Substitutions in an antibody Fv modelled against a transcription-repair coupling factor

The starting design was an antibody Fv that sat across a mostly helical surface of the transcription-repair coupling factor from Cytophagales, with both chains contributing. The target sequence may represent only one domain of the protein. All structures and effects described here came from computation, and none was measured in an experiment.

Target sequence: MANLKKGFVHTVFFWLKDKTNEADHKALHAGLLELSKIDLIQTAYVGLPADTNRAVIDSSYQFSITFVFDTPEQQAAYQTDPDHLAFVEKCSHLWEKVVVYDAES

Starting design: VH: EVQLVQSGAEVKKPGESLKISCKGSGYTYTYYWAGWVRQMPGKGLEWMGLIFDPIDLIEYSPSFQGQVTISADKSITTAYLQWSSLKASDTAMYYCARRYHEESRNRWSWGQGTLVTVSS VL: DIVMTQTPLSSPVTLGQPASISCRSSQSLLSALGKTYLSWLQQRPGQPPRLLIYEASNRDSGVPDRFSGSGAGTDFTLKISRVEAEDVGVYYCMQTIHLPYTFGGGTKVEIK

Residues were numbered sequentially along each chain, without an antibody numbering scheme. In CDR-H2, heavy-chain Phe52, Pro54, Ile55 and Leu57 formed a hydrophobic patch over target Thr80, His84, Leu85, Val88 and Glu89. Heavy-chain Arg99 made a salt bridge to target Glu89, while heavy-chain Tyr29 and His101 rested against target His93 and Lys90, respectively.

In CDR-L1, light-chain Leu33 lay among target Glu34, Lys37, Ile38 and Asp83, and light-chain Ala32 met target Ile38 and Asp39. Light-chain Ser31 and Tyr37 both hydrogen-bonded to target Asp83. Light-chain Tyr37 and Ile97 covered target Pro82, and light-chain Leu99 reached target Thr80.

The first step introduced heavy-chain W33F in CDR-H1, and predicted affinity rose. Both tryptophan and phenylalanine only grazed target Glu89, so the contacts did not explain the gain, although the smaller ring may have fitted more easily among the antibody loops. The substitution was carried forward.

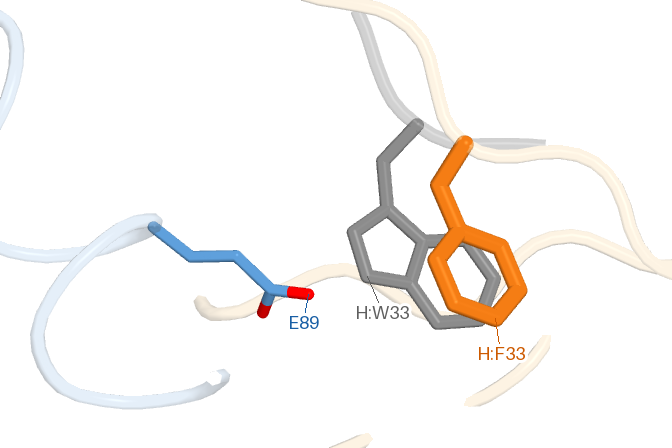
Heavy-chain W33F beside target Glu89, with the old side chain in gray, the new one in orange and the target in blue. Only one of the repeated predictions is pictured each time, with dashes for its possible hydrogen bonds; a bond that most other predictions lack is treated as absent in the text.

Heavy-chain H101P in CDR-H3 left predicted binding essentially unchanged from the best design so far. Histidine had lain against target Glu89 and hydrogen-bonded to it through the antibody backbone. Proline, which has no amide hydrogen, kept only a marginal contact. The lost bond carried no evident net cost, but with nothing gained, histidine stayed.

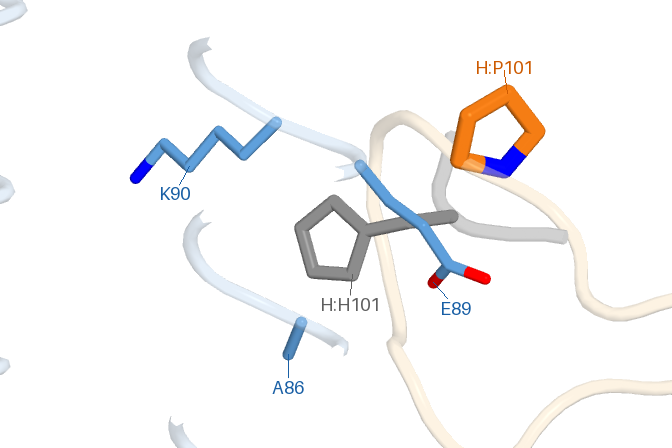
Heavy-chain H101P with target Ala86, Glu89 and Lys90.

The next step combined heavy-chain T30D/H101Y, and the predicted effect was positive. Tyr101 preserved the backbone hydrogen bond to target Glu89 and spread its larger ring across target Ala86, Glu89 and Lys90. At position 30 in CDR-H1, neither threonine nor aspartate engaged the target consistently in this comparison. The broader packing was a plausible source of the gain, but neither substitution was tested alone. Both were kept.

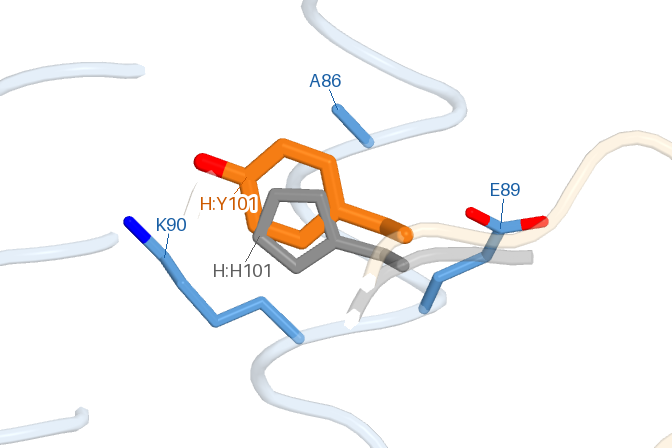
Heavy-chain H101Y with target Ala86, Glu89 and Lys90.

Light-chain A32S in CDR-L1 was predicted to boost binding. Alanine had rested against Ile38 and Asp39 in a target loop. Serine remained against Asp39 and added a hydrogen bond to its backbone. A small hydroxyl group probably suited this site because loops often leave backbone groups free to pair. Serine became part of the best design so far.

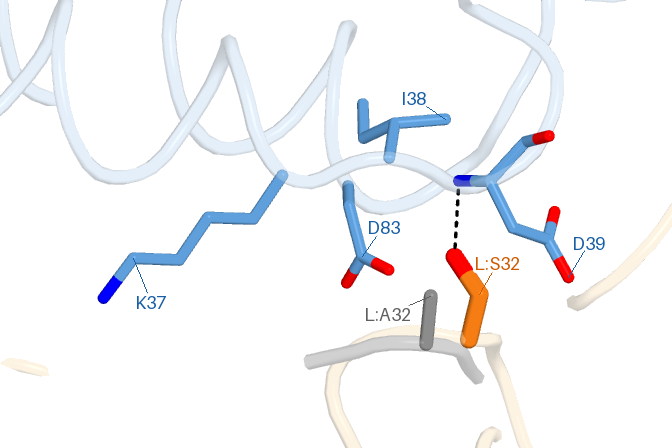
Light-chain A32S with target Lys37, Ile38, Asp39 and Asp83.

With heavy-chain Y100P in CDR-H3, predicted affinity fell. Either residue made only a glancing contact with target Glu89, so direct interactions offered no explanation. Proline may have constrained the backbone between heavy-chain Arg99 and Tyr101, or the loop may have depended on the tyrosine ring for support. Tyr100 was retained.

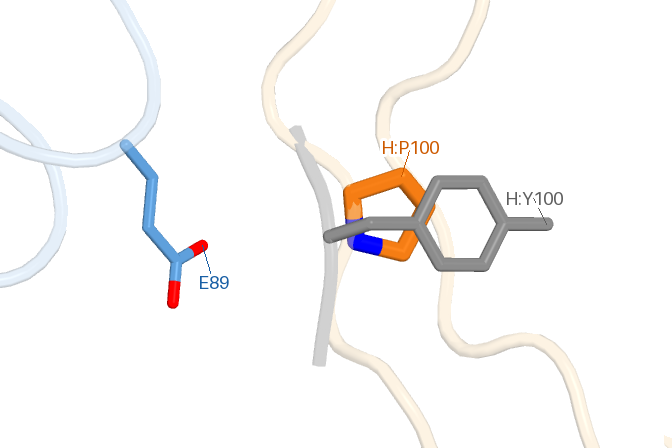
Heavy-chain Y100P near target Glu89.

Heavy-chain Y31N in CDR-H1 had a neutral predicted effect. Tyrosine had leaned on target Glu89, whereas asparagine hydrogen-bonded to the backbone of that residue and to target Ser92. The salt bridge to Glu89 also passed from heavy-chain Arg99 to Arg98. The new polar contacts appeared to do no more than offset the lost packing, and the substitution was set aside.

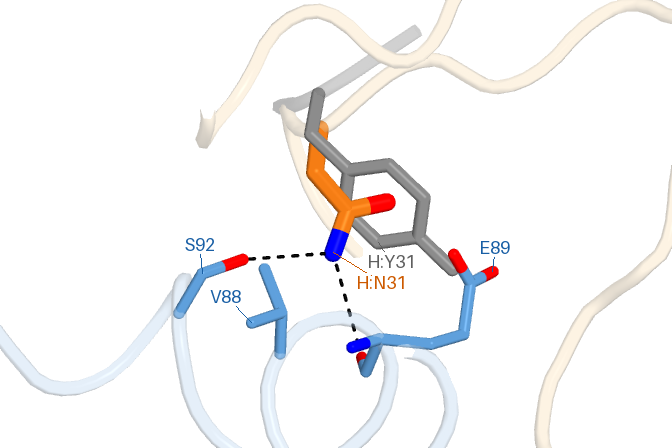
Heavy-chain Y31N with target Val88, Glu89 and Ser92.

When heavy-chain Y29D was paired with light-chain S31N, predicted binding was greatly reduced. Heavy-chain Tyr29 had lain against target His93, and aspartate found no lasting contact in its place. Light-chain Asn31 still hydrogen-bonded to target Asp83, as serine had. Nearby, however, light-chain Leu33 lost contact with target Ile38, and light-chain Tyr37 lost a hydrogen bond to the backbone of target Pro82. The missing aromatic ring, a disturbance of CDR-L1 or both could have been responsible. Neither substitution was kept.

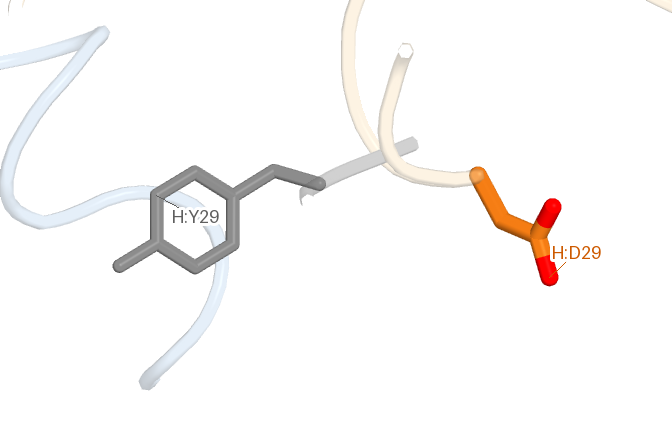
Heavy-chain Y29D, with the old binder laid onto the new pose and no target residue close enough to be drawn.

Predicted affinity held roughly level with heavy-chain F33Q. Glutamine formed a hydrogen bond to target Glu89, which phenylalanine had only brushed. Heavy-chain Tyr31 and Arg99 gained contacts with target Ser92 and Ala86, respectively, while heavy-chain Ile55 came away from target Val88. Since two quite different side chains did about equally well, the earlier gain at this position may have come from removing the bulk of tryptophan. Phenylalanine remained.

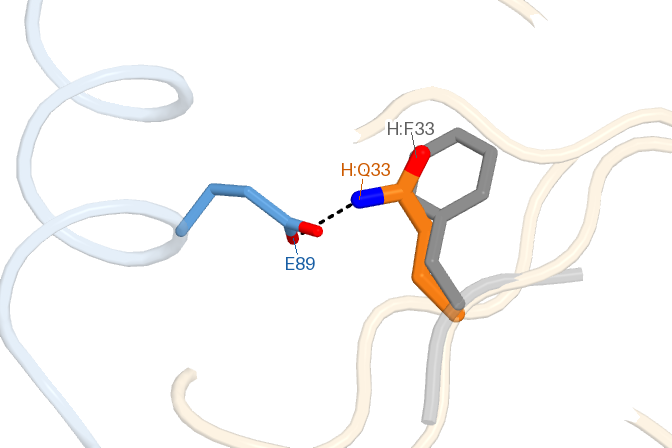
Heavy-chain F33Q beside target Glu89.

Heavy-chain D30E made no appreciable difference to predicted binding. In the best design so far, Asp30 had by now formed a salt bridge with target Lys17, and glutamate reproduced it. The flexible lysine could apparently reach a carboxylate on either length of side chain. Aspartate was retained.

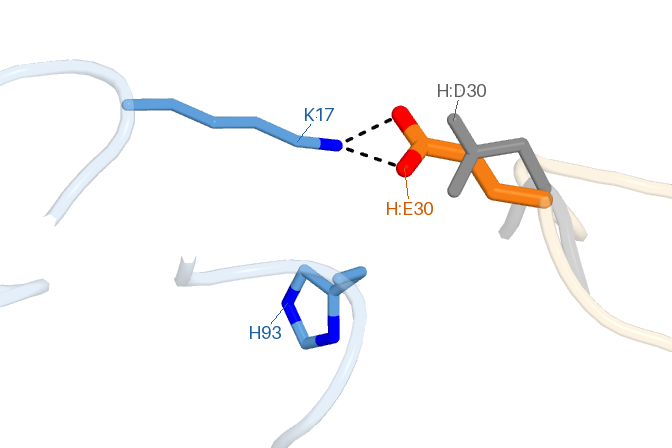
Heavy-chain D30E with target Lys17 and His93.

Heavy-chain L57Q and light-chain L33H were introduced together, and predicted affinity fell sharply. Heavy-chain Leu57 had sat against target Thr80, whereas glutamine only skimmed target Gln79 and Thr80. Light-chain His33 kept contact with target Glu34 and Asp83, with hydrogen bonds involving backbone groups, but lacked the leucine's contacts with target Lys37 and Ile38. Light-chain Ser32 gained interactions with target Ile38 and Asp39, and heavy-chain Ile55 separated from target His84. Hydrogen bonds seemed a poor exchange for nonpolar packing here, although the cost could not be assigned to either site. The pair was discarded.

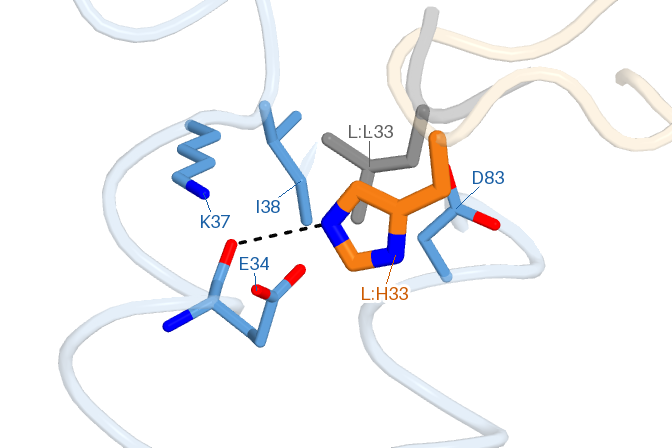
Light-chain L33H with target Glu34, Lys37, Ile38 and Asp83.

After heavy-chain P54A in CDR-H2, predicted binding was about the same. The proline ring had rested on target Val88, which the smaller alanine scarcely reached, and heavy-chain Tyr29 picked up a contact with target Glu89. The proline contact was perhaps minor, or its loss was compensated. The substitution was not adopted.

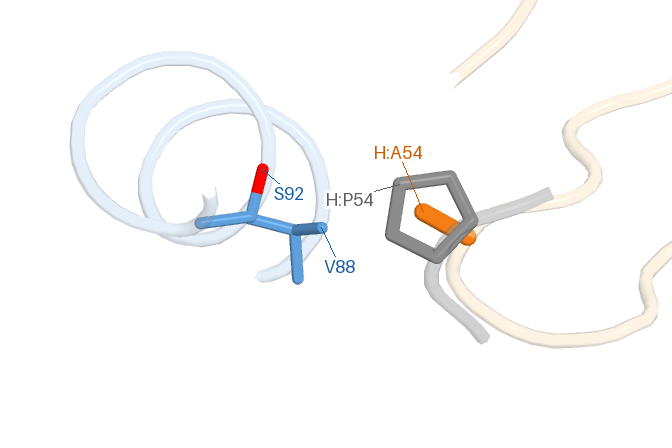
Heavy-chain P54A with target Val88 and Ser92.

Heavy-chain L57Q was then combined with light-chain L33K, and the predicted effect was strongly negative. The complex could not be modelled reliably, so no new contacts could be described. Lysine might have paired with target Glu34 or Asp83, but it would also have placed a charge near target Lys37 and the nonpolar Ile38. Because this step and the histidine variant both replaced the heavy-chain leucine over target Thr80, that shared substitution could equally have caused the losses. Both leucines stayed.

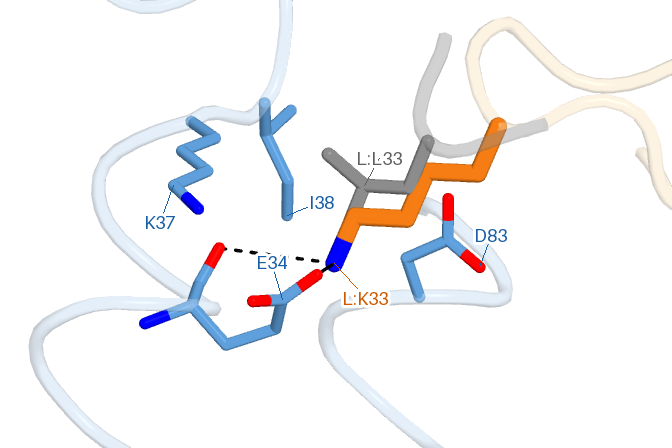
Light-chain L33K with target Glu34, Lys37, Ile38 and Asp83.

Heavy-chain R99Y in CDR-H3 was predicted neither to boost nor to diminish binding. Tyrosine gave up the arginine's salt bridge to target Glu89 and instead lay against target Ala86 and Glu89. Heavy-chain Arg98 took over the salt bridge, and heavy-chain Tyr31 gained a hydrogen bond to the Glu89 backbone. The neighbouring arginine probably cushioned the loss of charge. Arg99 was left in place.

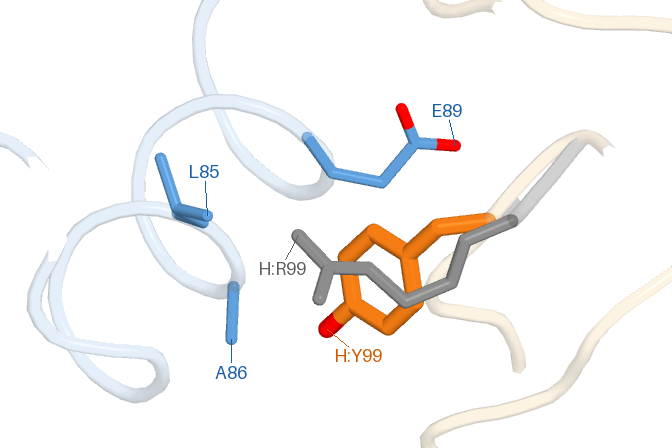
Heavy-chain R99Y with target Leu85, Ala86 and Glu89.

Predicted binding was effectively unchanged by heavy-chain Y31H. The tyrosine contact with target Glu89 gave way to a faint one between histidine and target Ser92, while heavy-chain Arg98 formed a salt bridge to Glu89. Together with the asparagine result, this suggested a tolerant position whose neighbours could adjust. Tyrosine was kept.

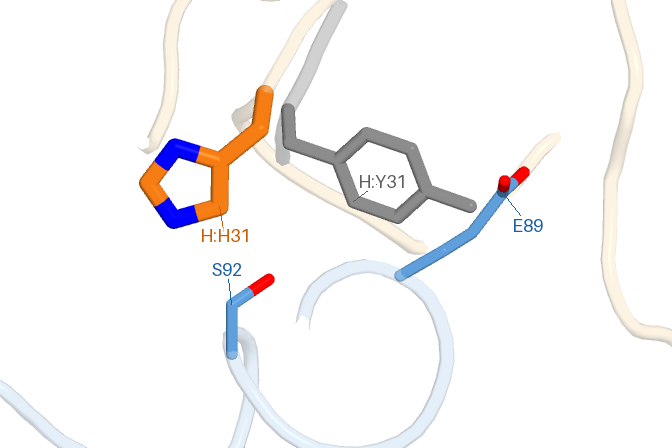
Heavy-chain Y31H with target Glu89 and Ser92.

With heavy-chain Y29F/E103G and light-chain K35T, predicted binding was improved. Heavy-chain Phe29 no longer held the tyrosine's contact with target His93. In CDR-H3, Gly103 just reached target Lys90, whereas glutamate had made no consistent contact. Light-chain position 35 in CDR-L1 stayed at the fringe of target Asp83 as either lysine or threonine. These contacts did not account for the gain, which may have reflected loop shape and could not be credited to one substitution. All three were carried forward.

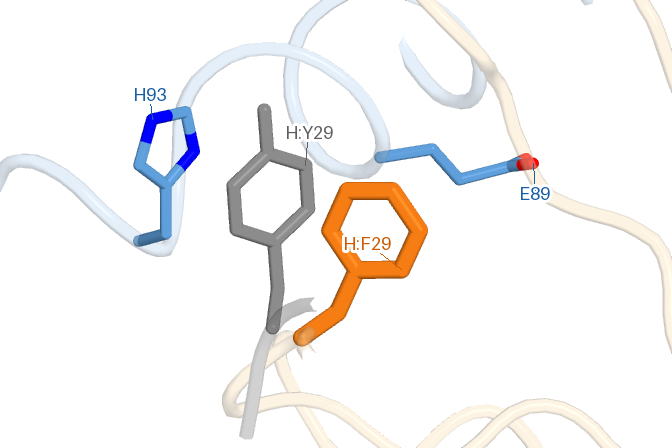
Heavy-chain Y29F with target Glu89 and His93.

This step gave the best design overall, carrying heavy-chain Y29F/T30D/W33F/H101Y/E103G and light-chain A32S/K35T. Its predicted binding was greatly improved over the start, and its interface was modelled with confidence. Heavy-chain Asp30 now rested against target His93 as well as pairing with target Lys17.

Final design: VH: EVQLVQSGAEVKKPGESLKISCKGSGYTFDYYFAGWVRQMPGKGLEWMGLIFDPIDLIEYSPSFQGQVTISADKSITTAYLQWSSLKASDTAMYYCARRYYEGSRNRWSWGQGTLVTVSS VL: DIVMTQTPLSSPVTLGQPASISCRSSQSLLSSLGTTYLSWLQQRPGQPPRLLIYEASNRDSGVPDRFSGSGAGTDFTLKISRVEAEDVGVYYCMQTIHLPYTFGGGTKVEIK

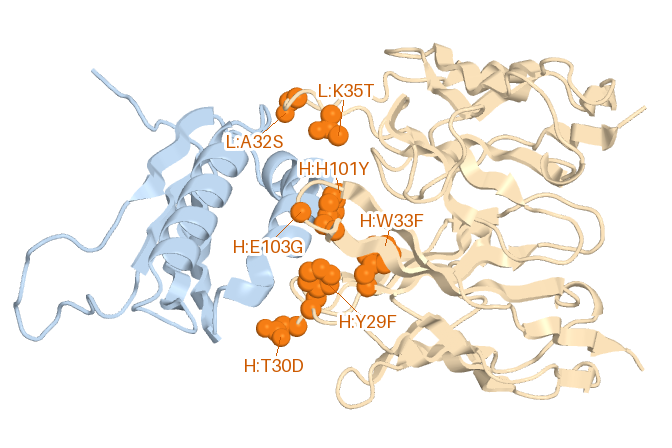
The whole final complex, with the target in pale blue, the binder in pale orange and the side chains that differ from the start as orange spheres.

Taken together, the predictions favored nonpolar and aromatic cover along the target from Thr80 to Lys90, with polar partners for its acidic residues. Heavy-chain Phe52, Pro54, Leu57 and Tyr101 and light-chain Tyr37, Ile97 and Leu99 supplied that cover, although several were never varied. Light-chain Leu33 spanned target Glu34, Lys37, Ile38 and Asp83. The favored design offered hydrogen bonds from light-chain Ser31 and Tyr37 to target Asp83, a small hydroxyl side chain at light-chain position 32 for the backbone of target Asp39, and an acid at heavy-chain position 30 for target Lys17. An arginine at either heavy-chain position 98 or 99 could serve target Glu89.

The predictions also preferred phenylalanine or glutamine to tryptophan at heavy-chain position 33, and tolerated the substitutions tried at heavy-chain positions 31 and 54. They weighed against proline at heavy-chain position 100, and strongly against both heavy-chain Y29D with light-chain S31N and the joint replacement of heavy-chain Leu57 and light-chain Leu33 by polar or charged residues.